User: What surface of Ribonuclease 3 from Bartonella tribocorum is this 85-residue minibinder to cover?

Target: MRRLMIDQLFKLTGHRFKDEEKLKRALTHASVQDSEQGNYERLEFLGDRVLGLLIAEMLYQLFPQASEGELSVRLNHLVNAQTCADIAREMRLPDMIQVGFEMRNFEGRRLINMHADVVEALIAVMYLDGGLESVRPFIQKYWQSRAKKMDAGRRDAKTELQEWAHIQGDAQPHYQVIKRSGPDHDPVFMVEVSISGFASEIGQGSSKRNAERMAAEKILRREGVWKTVEKNDYE

Starting binder: MSLEEVEREIARVTRQRDDLEAAYDRLEERVEAEDAANPDEDDEDRAEREERDLAIGFLMWIRLIRLEARLEALRRERRRLRRQQ

Predicted structure:
């Protein structure tokens, strides 16, 4: 197998491919169908299951407070054709494949589906080469930040703070309402979050839950776990 | 497509595949030589050169796969036309 190809795919995926024929099949079937259709469909079938398993595993670990329903919604979004096609684009597969072949005639949904199929087929080849451990770094590289971003915001800030506190020294965040004010129909809660060894933060919201999330978010941003959003960065 | 047209296309695509394969081999030889010739290159310049060379090599390899797939399709069509005679 060509050294430059192996090195480039290792840089993109974290895996050194061993079976060039299966790899060629995965990349060929993305754009040319007929005589190899059954073999390509079997690779897609396998890759889809491996992707689903590893994404489910990742979500389970990242969001221990999420319900089964919440995990299922996130899983479906992360494994859908659009997400896989976006990752193919990040890997530059479309840019590398577009030179003078039939794929130039594909547009819109067909192109998205084809790019997703290639990603799933590549996952299958990585799995056949070295099992789940060969695939897991690839999943972490491209899906982990997407999983965290889709739940960025107050709903999951408490979960991430709990995980961060554990890493820092097996500490746990503690939440306490320190003030309730305002009229009964429009209350304001102030909640303090404390972690042993770190300065506390105070969140404010229209409910205890919202105030807790705000407090957790403030620690995550203060400690650099979440990126501080500055509006002028995008204007 | 006639049998004669398919056979001409097979010859044309075969030449494209062979030329590209030779170009890929020359690229790998050049990359190895560049690594040996530039021991004092700073890390940032080396990384940029390596990224470019890897991208070019990967694009050539993808094109080789496409040409091989095209050849397989043409050979299949040739077999079909030969059975019809």
């Amino acid at each position: 197998m060509r050294r430059l190809m192996i090195d480039q795919l290792f840089k993109l995926t974290g895996h050194r491919f061993k079976d060039e024929e299966k790899l060629k099949r995965a990349l060929t079937h993305a754009s040319v169908q007929d005589s190899e259709q059954g073999n390509y469909e079997r690779l897609e079938f396998l890759g889809d299951r491996v992707l689903g398993l590893l994404i489910a595993e990742m979500l389970y670990q990242l969001f221990p407070q999420a319900s089964e329903g919440e995990l299922s919604v996130r899983l479906n979004h992360l494994v859908n054709a659009q997400t896989c096609a976006d990752i193919a684009r990040e890997m530059r597969l479309p840019d590398m494949i577009q030179v003078g072949f039939e794929m130039r005639n594909f547009e819109g949904r067909r192109l998205i589906n084809m790019h997703a199929d290639v990603v799933e087929a590549l996952i299958a080849v990585m799995y056949l080469d070295g099992g789940l451990e060969s695939v897991r770094p690839f999943i972490q590289k491209y899906w982990q930040s997407r999983a965290k971003k889709m739940d960025a915001g107050r709903r999951d800030a408490k979960t991430e703070l709990q995980e961060w506190a554990h890493i820092q020294g097996d500490a746990q965040p503690h939440y306490q309402v320190i003030k309730r004010s305002g009229p009964d129909h429009d209350p304001v809660f102030m909640v303090e979050v404390s972690i042993s060894g770190f300065a506390s933060e105070i969140g404010q919201g229209s409910s205890k839950r919202n105030a807790e999330r705000m407090a957790a978010e403030k620690i995550l941003r203060r400690e650099g776990v979440w990126k501080t959003v500055e509006k002028n960065d995008y204007e | 497509m006639s049998l004669e047209e398919v056979e001409r296309e097979i010859a044309r695509v075969t030449r494209q595949r062979d030329d590209l394969e030779a170009a890929y081999d020359r690229l790998e030889e050049r990359v190895e030589a560049e690594d040996a010739a530039n021991p004092d290159e700073d890390d940032e310049d080396r990384a940029e050169r390596e990224e470019r060379d890897l991208a070019i090599g990967f694009l050539m390899w993808i094109r080789l796969i496409r040409l091989e797939a095209r050849l397989e399709a043409l050979r299949r069509e040739r077999r079909r036309l030969r059975r019809q005679q």

Expert: The surface is mostly helical. It mixes nonpolar target residues, including L4, M5, L9, L23, L27, M96 and F101, with charged ones such as R2, K11, E20, K24 and E36. The starting binder has no reliable placement on it. Every structure and binding effect discussed here is computed, and none is measured.

User: What does the binder mutant Y24W/E28F do?

Expert: Both positions lie in helix 1, with no dependable contacts to begin with. The mutant is an equally poor predicted binder. It remains unplaced, so the starting design stays the current lead.

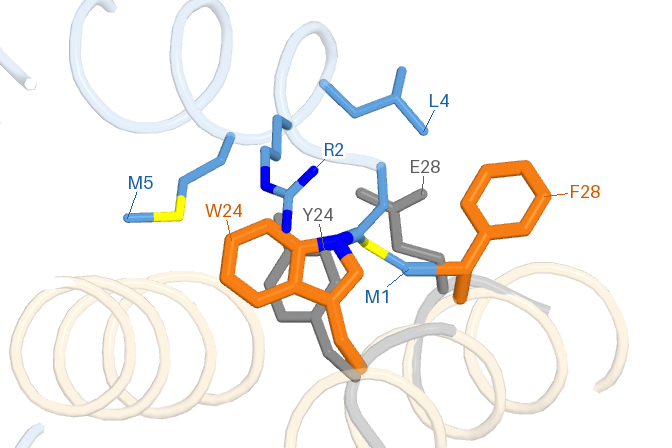
Y24W/E28F near target R2, L4 and M5, with the old binder overlaid on the new pose, old side chains gray, new ones orange and target residues blue. These views use one predicted model apiece and draw its polar contacts as dashes; the text follows the consensus of the predictions, so the two can differ.

User: And E28W/E32I/L54Q?

Expert: This replaces two helix 1 glutamates and a helix 2 leucine, none with established partners. Predicted binding stays just as poor, and no trustworthy arrangement emerges.

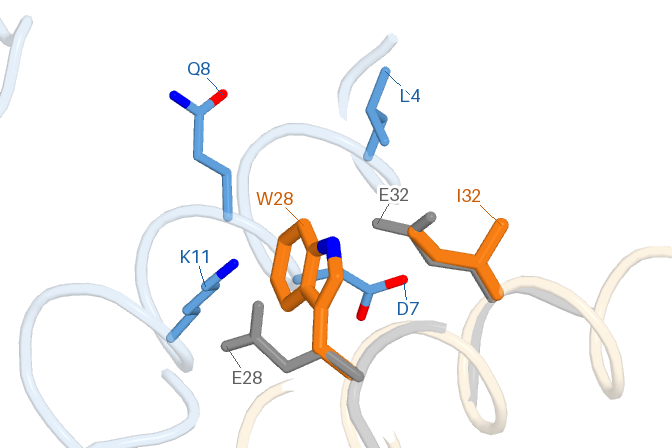
E28W/E32I near target L4, D7, Q8 and K11, with the old binder overlaid on the new pose.

User: What about R63L/R66M/R76Y?

Expert: These helix 2 arginines have no assignable contacts. The mutant is expected to bind no better than the start. Trading their charges for more hydrophobic groups leaves the placement unresolved.

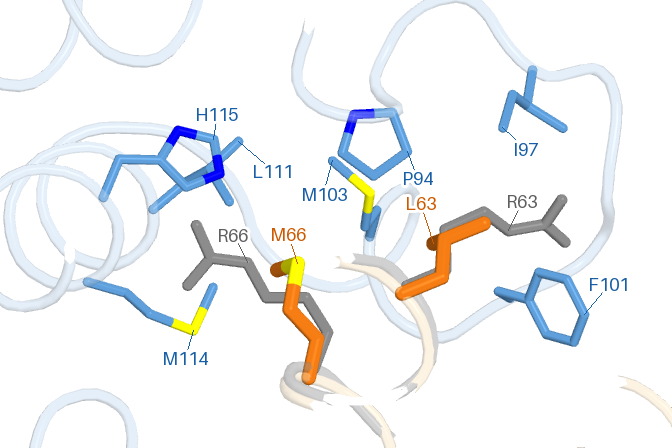
R63L/R66M near target I97, F101 and M103, with the old binder superimposed.

User: How does Y24E/F58R fare?

Expert: An aromatic residue on each helix, neither with known partners, becomes charged. Predicted binding is as poor as before, and the binder still finds no definite site.

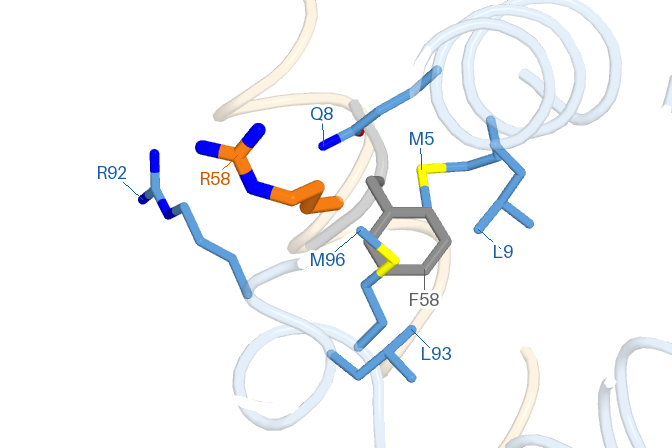
F58R beside target M5, Q8, L9 and M96.

User: And V31W/L54E?

Expert: Neither V31 in helix 1 nor L54 in helix 2 has a reliable contact. This is another equally poor predicted binder, too uncertainly placed to interpret.

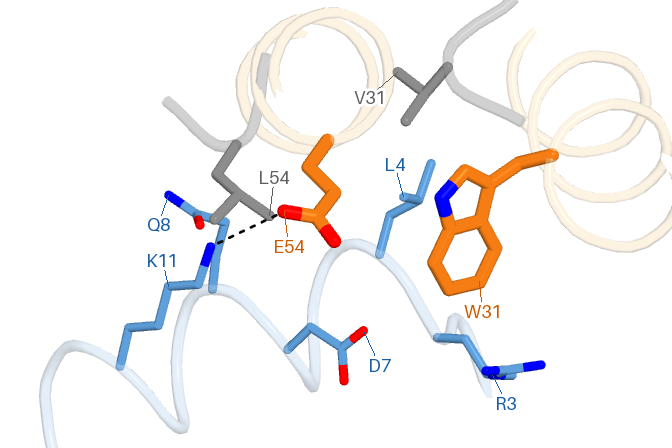
V31W/L54E beside target R3, L4, Q8 and K11.

User: What happens with L54N/W61F?

Expert: Both helix 2 residues start without defined partners. The mutant is a far better predicted binder and becomes the current lead. Binder N54 rests against target Q8, while F61 nestles among target R2, M5, E20, L23, K24 and L27. The smaller ring may fit that hollow more easily, and asparagine may suit its polar neighbor, but their contributions cannot be separated.

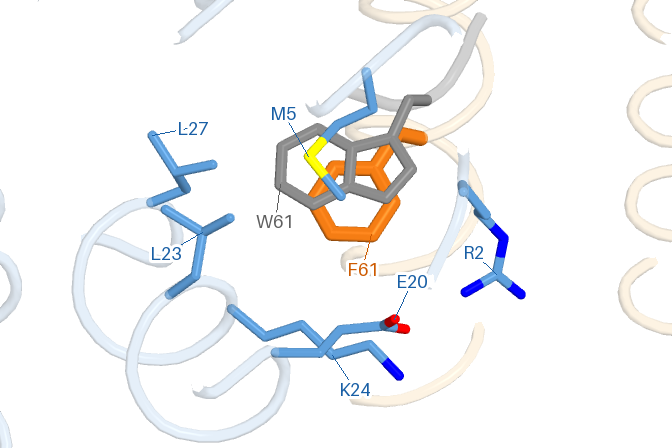
W61F among target M5, E20, L23, K24 and L27.

User: From there, what does F58L/I65V do?

Expert: In helix 2, F58 touches target M5, Q8, L9, L93 and M96, and I65 touches target K24, L27 and T28. The mutant is predicted to bind much more tightly, so both replacements carry forward. The smaller residues keep those partners except L93, and binder R76 gains a salt bridge to target E36. Trimming bulk while staying nonpolar plausibly lets the helix seat better.

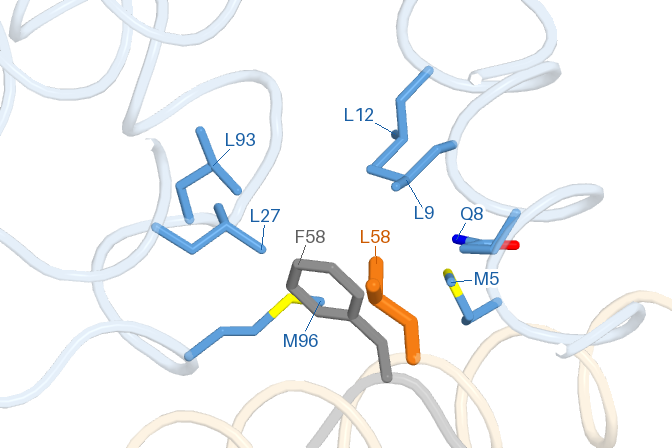
F58L among target M5, Q8, L9, L93 and M96.

User: And N54Q/F61W?

Expert: Binder N54 meets target Q8, and F61 fills the hollow by target L23. The pair is predicted to diminish binding. Q54 also reaches target D7 and W61 hydrogen-bonds to target E20, but binder L58 loses target M5 and M96, and Y24 loses its hydrogen bond to the target L4 backbone. Despite some gains elsewhere, the larger residues may disturb the central packing.

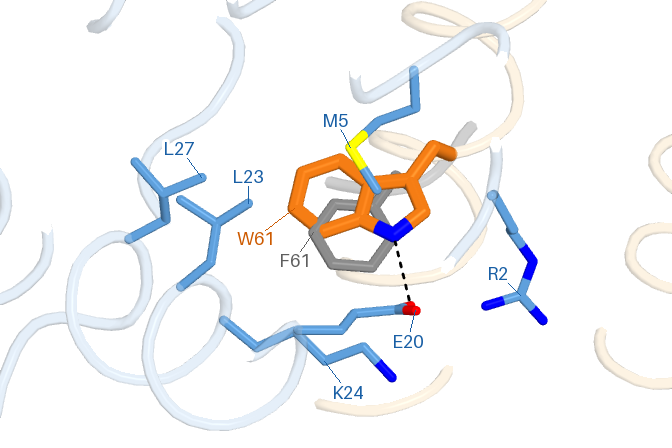
F61W beside target R2, E20, L23 and K24.

User: What about I62M/A73I?

Expert: In helix 2, I62 leans on target M96, while A73 has no lasting partner. Predicted binding is essentially unchanged, and the current lead stands. M62 adds target L27 and I97, and I73 reaches target V32 and Q33. Binder E28 and F61 both lose target R2, perhaps offsetting those gains.

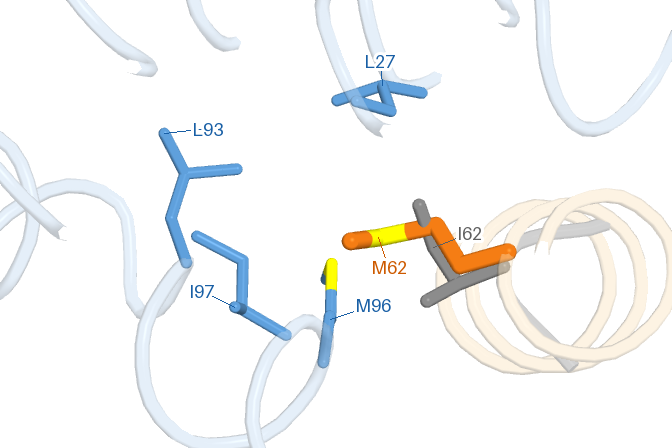
I62M beside target L27, L93, M96 and I97.

User: How does N54S/F61W/E72I compare?

Expert: Binder N54 touches target Q8, F61 occupies its hollow, and E72 in helix 2 sits near the like-charged target E36. The mutant is a comparable predicted binder and is not kept. S54 hydrogen-bonds to target Q8 and K11, W61 bonds to target E20, and I72 meets target V32 and Q33, while binder L58 and L59 lose target M96. Tryptophan is thus tolerated here, possibly because the other replacements compensate.

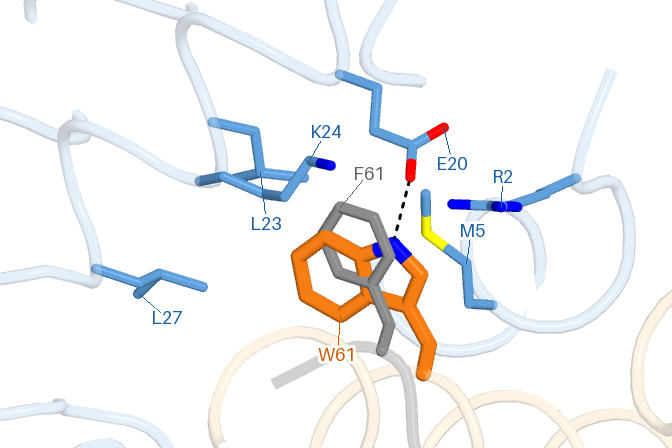
F61W among target M5, E20, K24 and L27.

User: And Y24E/N54R/R76N?

Expert: Binder Y24 lies against target R2 and hydrogen-bonds to the backbone of L4 and M5. N54 touches target Q8, and R76 pairs with target E36. The mutant is expected to be a far weaker binder, with no reliable placement left. Removing polar anchors from both helices could explain this, though R54 may contribute.

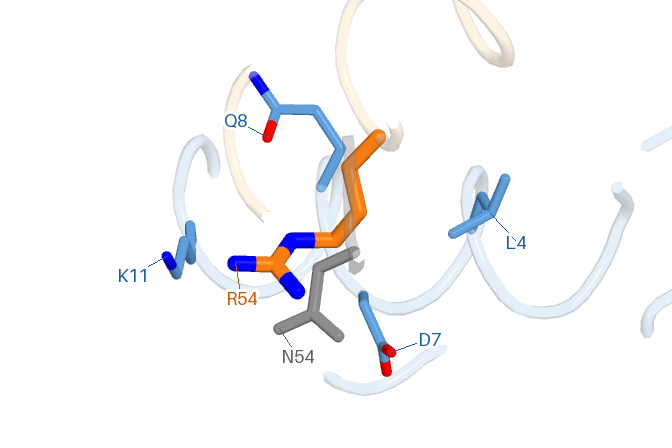
N54R near target L4, D7, Q8 and K11.

User: What does A55Q/G57W/A69T do?

Expert: These small helix 2 residues only graze the target: A55 at Q8, G57 at L4 and M5, and A69 at T28, V32 and Q33. The mutant is a much poorer predicted binder. It sits differently, with W57 against target K11, T69 hydrogen-bonded to the backbone of target Q98, V99 and G100, and Q55 lacking a stable partner. The earlier arrangement probably cannot accommodate the added bulk.

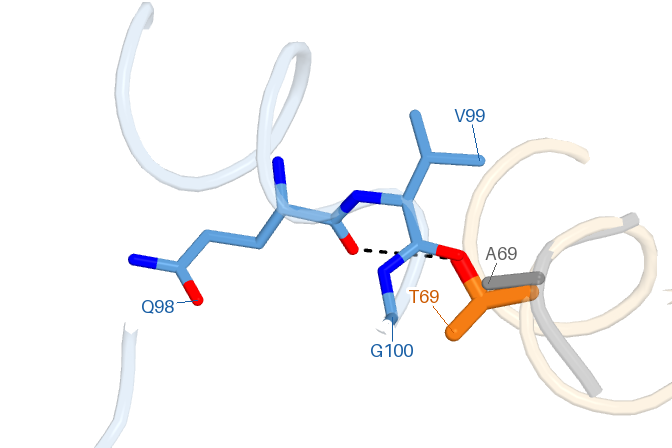
A69T near target Q98, V99 and G100, with the old binder superimposed.

User: And N54R/R70E/E72H?

Expert: In helix 2, N54 touches target Q8, R70 has no regular partner, and E72 lies near target E36. The mutant is predicted to bind more weakly. H72 hydrogen-bonds to E36, but R54 now lies against positive target K11, and E70 approaches negative target E102. Those repulsions may outweigh the added contacts.

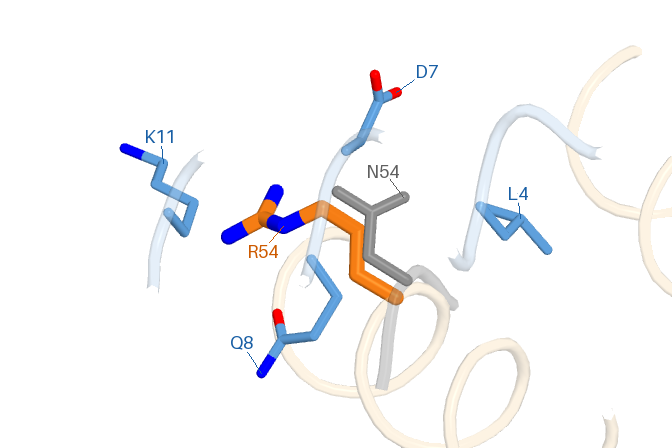
N54R beside target D7, Q8 and K11.

User: What about Y24Q/R66T?

Expert: Binder Y24 engages target R2 and the L4 and M5 backbone, whereas R66 merely brushes target I97. The pair is predicted to diminish binding sharply, leaving the placement uncertain. Losing tyrosine's ring and hydroxyl is a plausible cause, although it is not isolated from R66T.

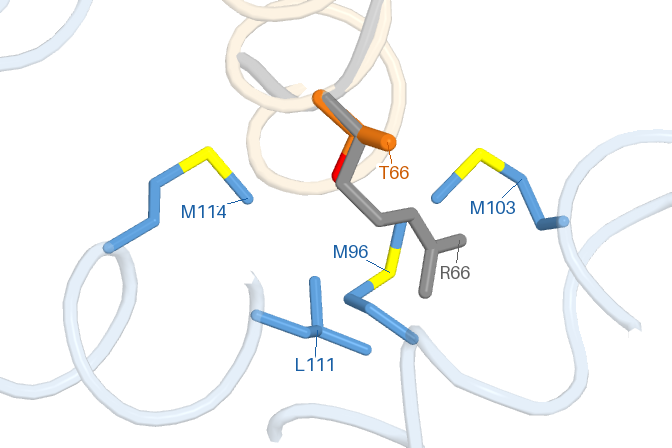
R66T near target M96, M103, L111 and M114, with the old binder superimposed.

User: How does I62Y/R70Y fare?

Expert: Binder I62 contacts target M96, and R70 makes no persistent contact. This is a far poorer predicted binder, without a dependable bound arrangement. A rigid ring with a polar tip may suit the nonpolar patch around M96 badly, but either tyrosine could be responsible.

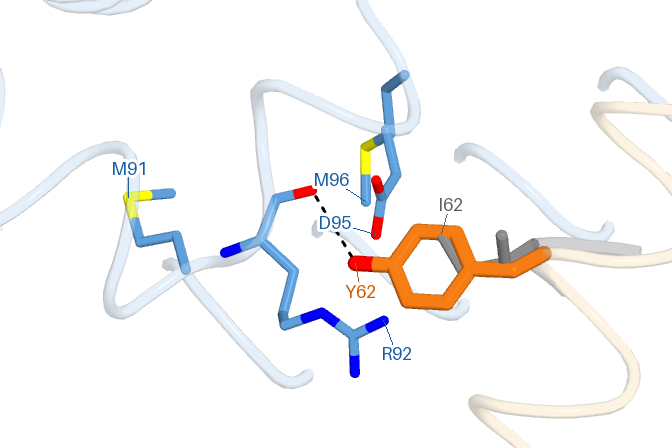
I62Y near target R92, D95 and M96, with the old binder superimposed.

User: And E51Y/G57L?

Expert: In helix 2, E51 forms a salt bridge with target K11, and G57 skims target L4 and M5. The mutant is predicted to bind far more weakly and no longer settles on a site. The lost charge pair, crowding where glycine leaves room, or both could be the cause.

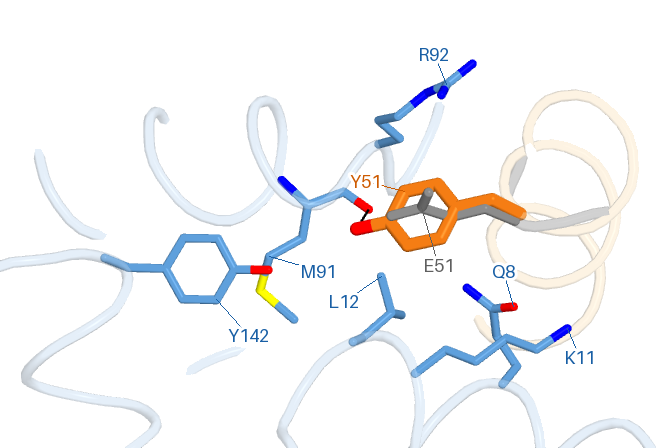
E51Y near target Q8, K11 and L12, with the old binder superimposed.

User: What happens with F61H/I62Y?

Expert: Binder F61 sits among target M5, L23, L27 and their neighbors, with I62 against target M96. The mutant is expected to be a much weaker binder. No convincing placement remains, perhaps because both replacements bring polar groups into largely nonpolar packing.

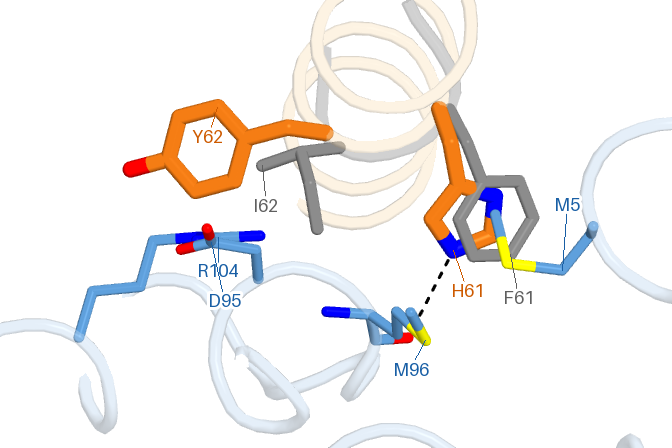
F61H/I62Y near target M5, D95 and M96, with the old binder superimposed.

User: And E21D/R66A/R78Q?

Expert: E21 in helix 1 pairs with target R2. In helix 2, R66 grazes target I97 and R78 has no steady partner. Together the replacements are predicted to boost binding, and this mutant becomes the current lead. D21 keeps the salt bridge and Q78 stays free. Binder A66 and I62 now touch target F101, and R63 meets target G100. Removing the long side chain at 66 may let this patch approach, though no mutant tests that alone.

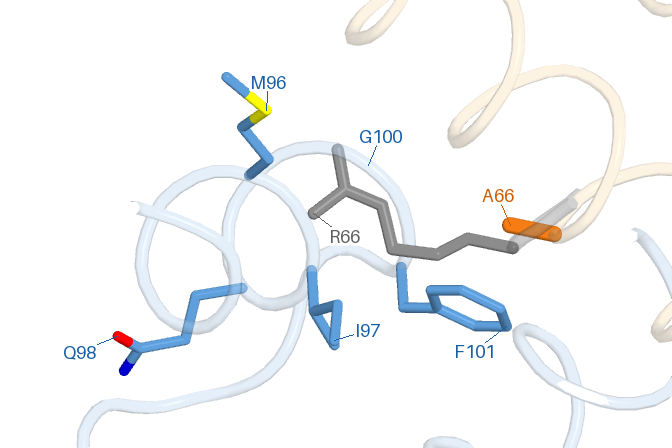
R66A beside target M96, I97, G100 and F101.

User: What does E51D/I62F/R70I do?

Expert: Binder E51 pairs with target K11, I62 touches target M96 and F101, and R70 is unengaged. Predicted binding stays about level, so the current lead holds. D51 retains the salt bridge, F62 contacts target L27, L93, M96 and I97, and I70 reaches target G100 and F101. However, binder F61 loses target R2, E20 and L27, suggesting that the adjacent rings compete for space.

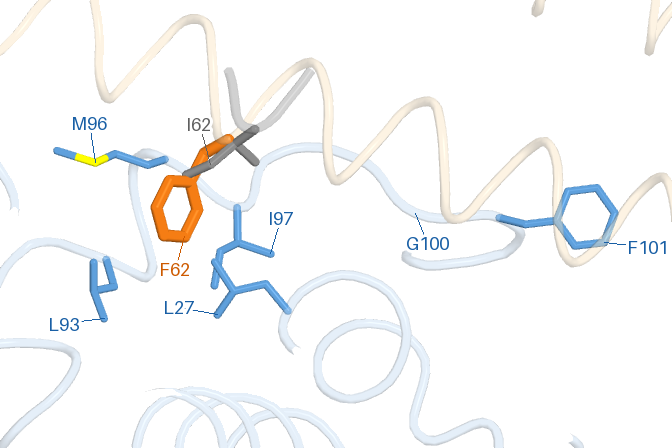
I62F among target L27, L93, M96, I97 and F101.

User: Which design is best overall, and what does this target want from a binder?

Expert: The best carries E21D/L54N/F58L/W61F/I65V/R66A/R78Q. It is a far better predicted binder than the start, with a confidently modelled interface.

Its sequence is: MSLEEVEREIARVTRQRDDLDAAYDRLEERVEAEDAANPDEDDEDRAEREERDNAIGLLMFIRLVALEARLEALRREQRRLRRQQ

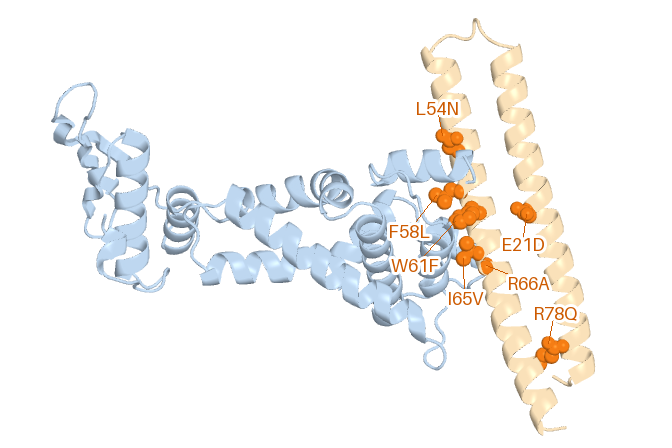
The whole final complex, with the target pale blue, the binder pale orange and side chains that differ from the start as orange spheres.

The predictions favor a moderately sized nonpolar stripe on binder helix 2. L58 meets target M5, L9 and M96, F61 fills the hollow by target L23 and L27, and V65 lies against target K24, L27 and T28. Binder L59, I62 and a small A66 cover the target patch of M96, V99 and F101.

Around that stripe they favor polar anchors. Binder Y24 and E28 hydrogen-bond to the target backbone between R3 and M5, while binder L27 and V31 pack against target L4. Acidic residues at binder 21, 51 and 68 pair with target R2, K11 and K24, respectively, and binder R76 pairs with target E36. A short polar residue at 54 appears to suit target Q8.

The predictions disfavor mutants that lose Y24, enlarge G57, or carry arginine at 54, histidine at 61 or tyrosine at 62, although methionine and phenylalanine are tolerated at 62. Each of these lessons is inferred from combined replacements. Extra contacts at the edge bring no predicted gain in mutants where the central residues give up some of theirs.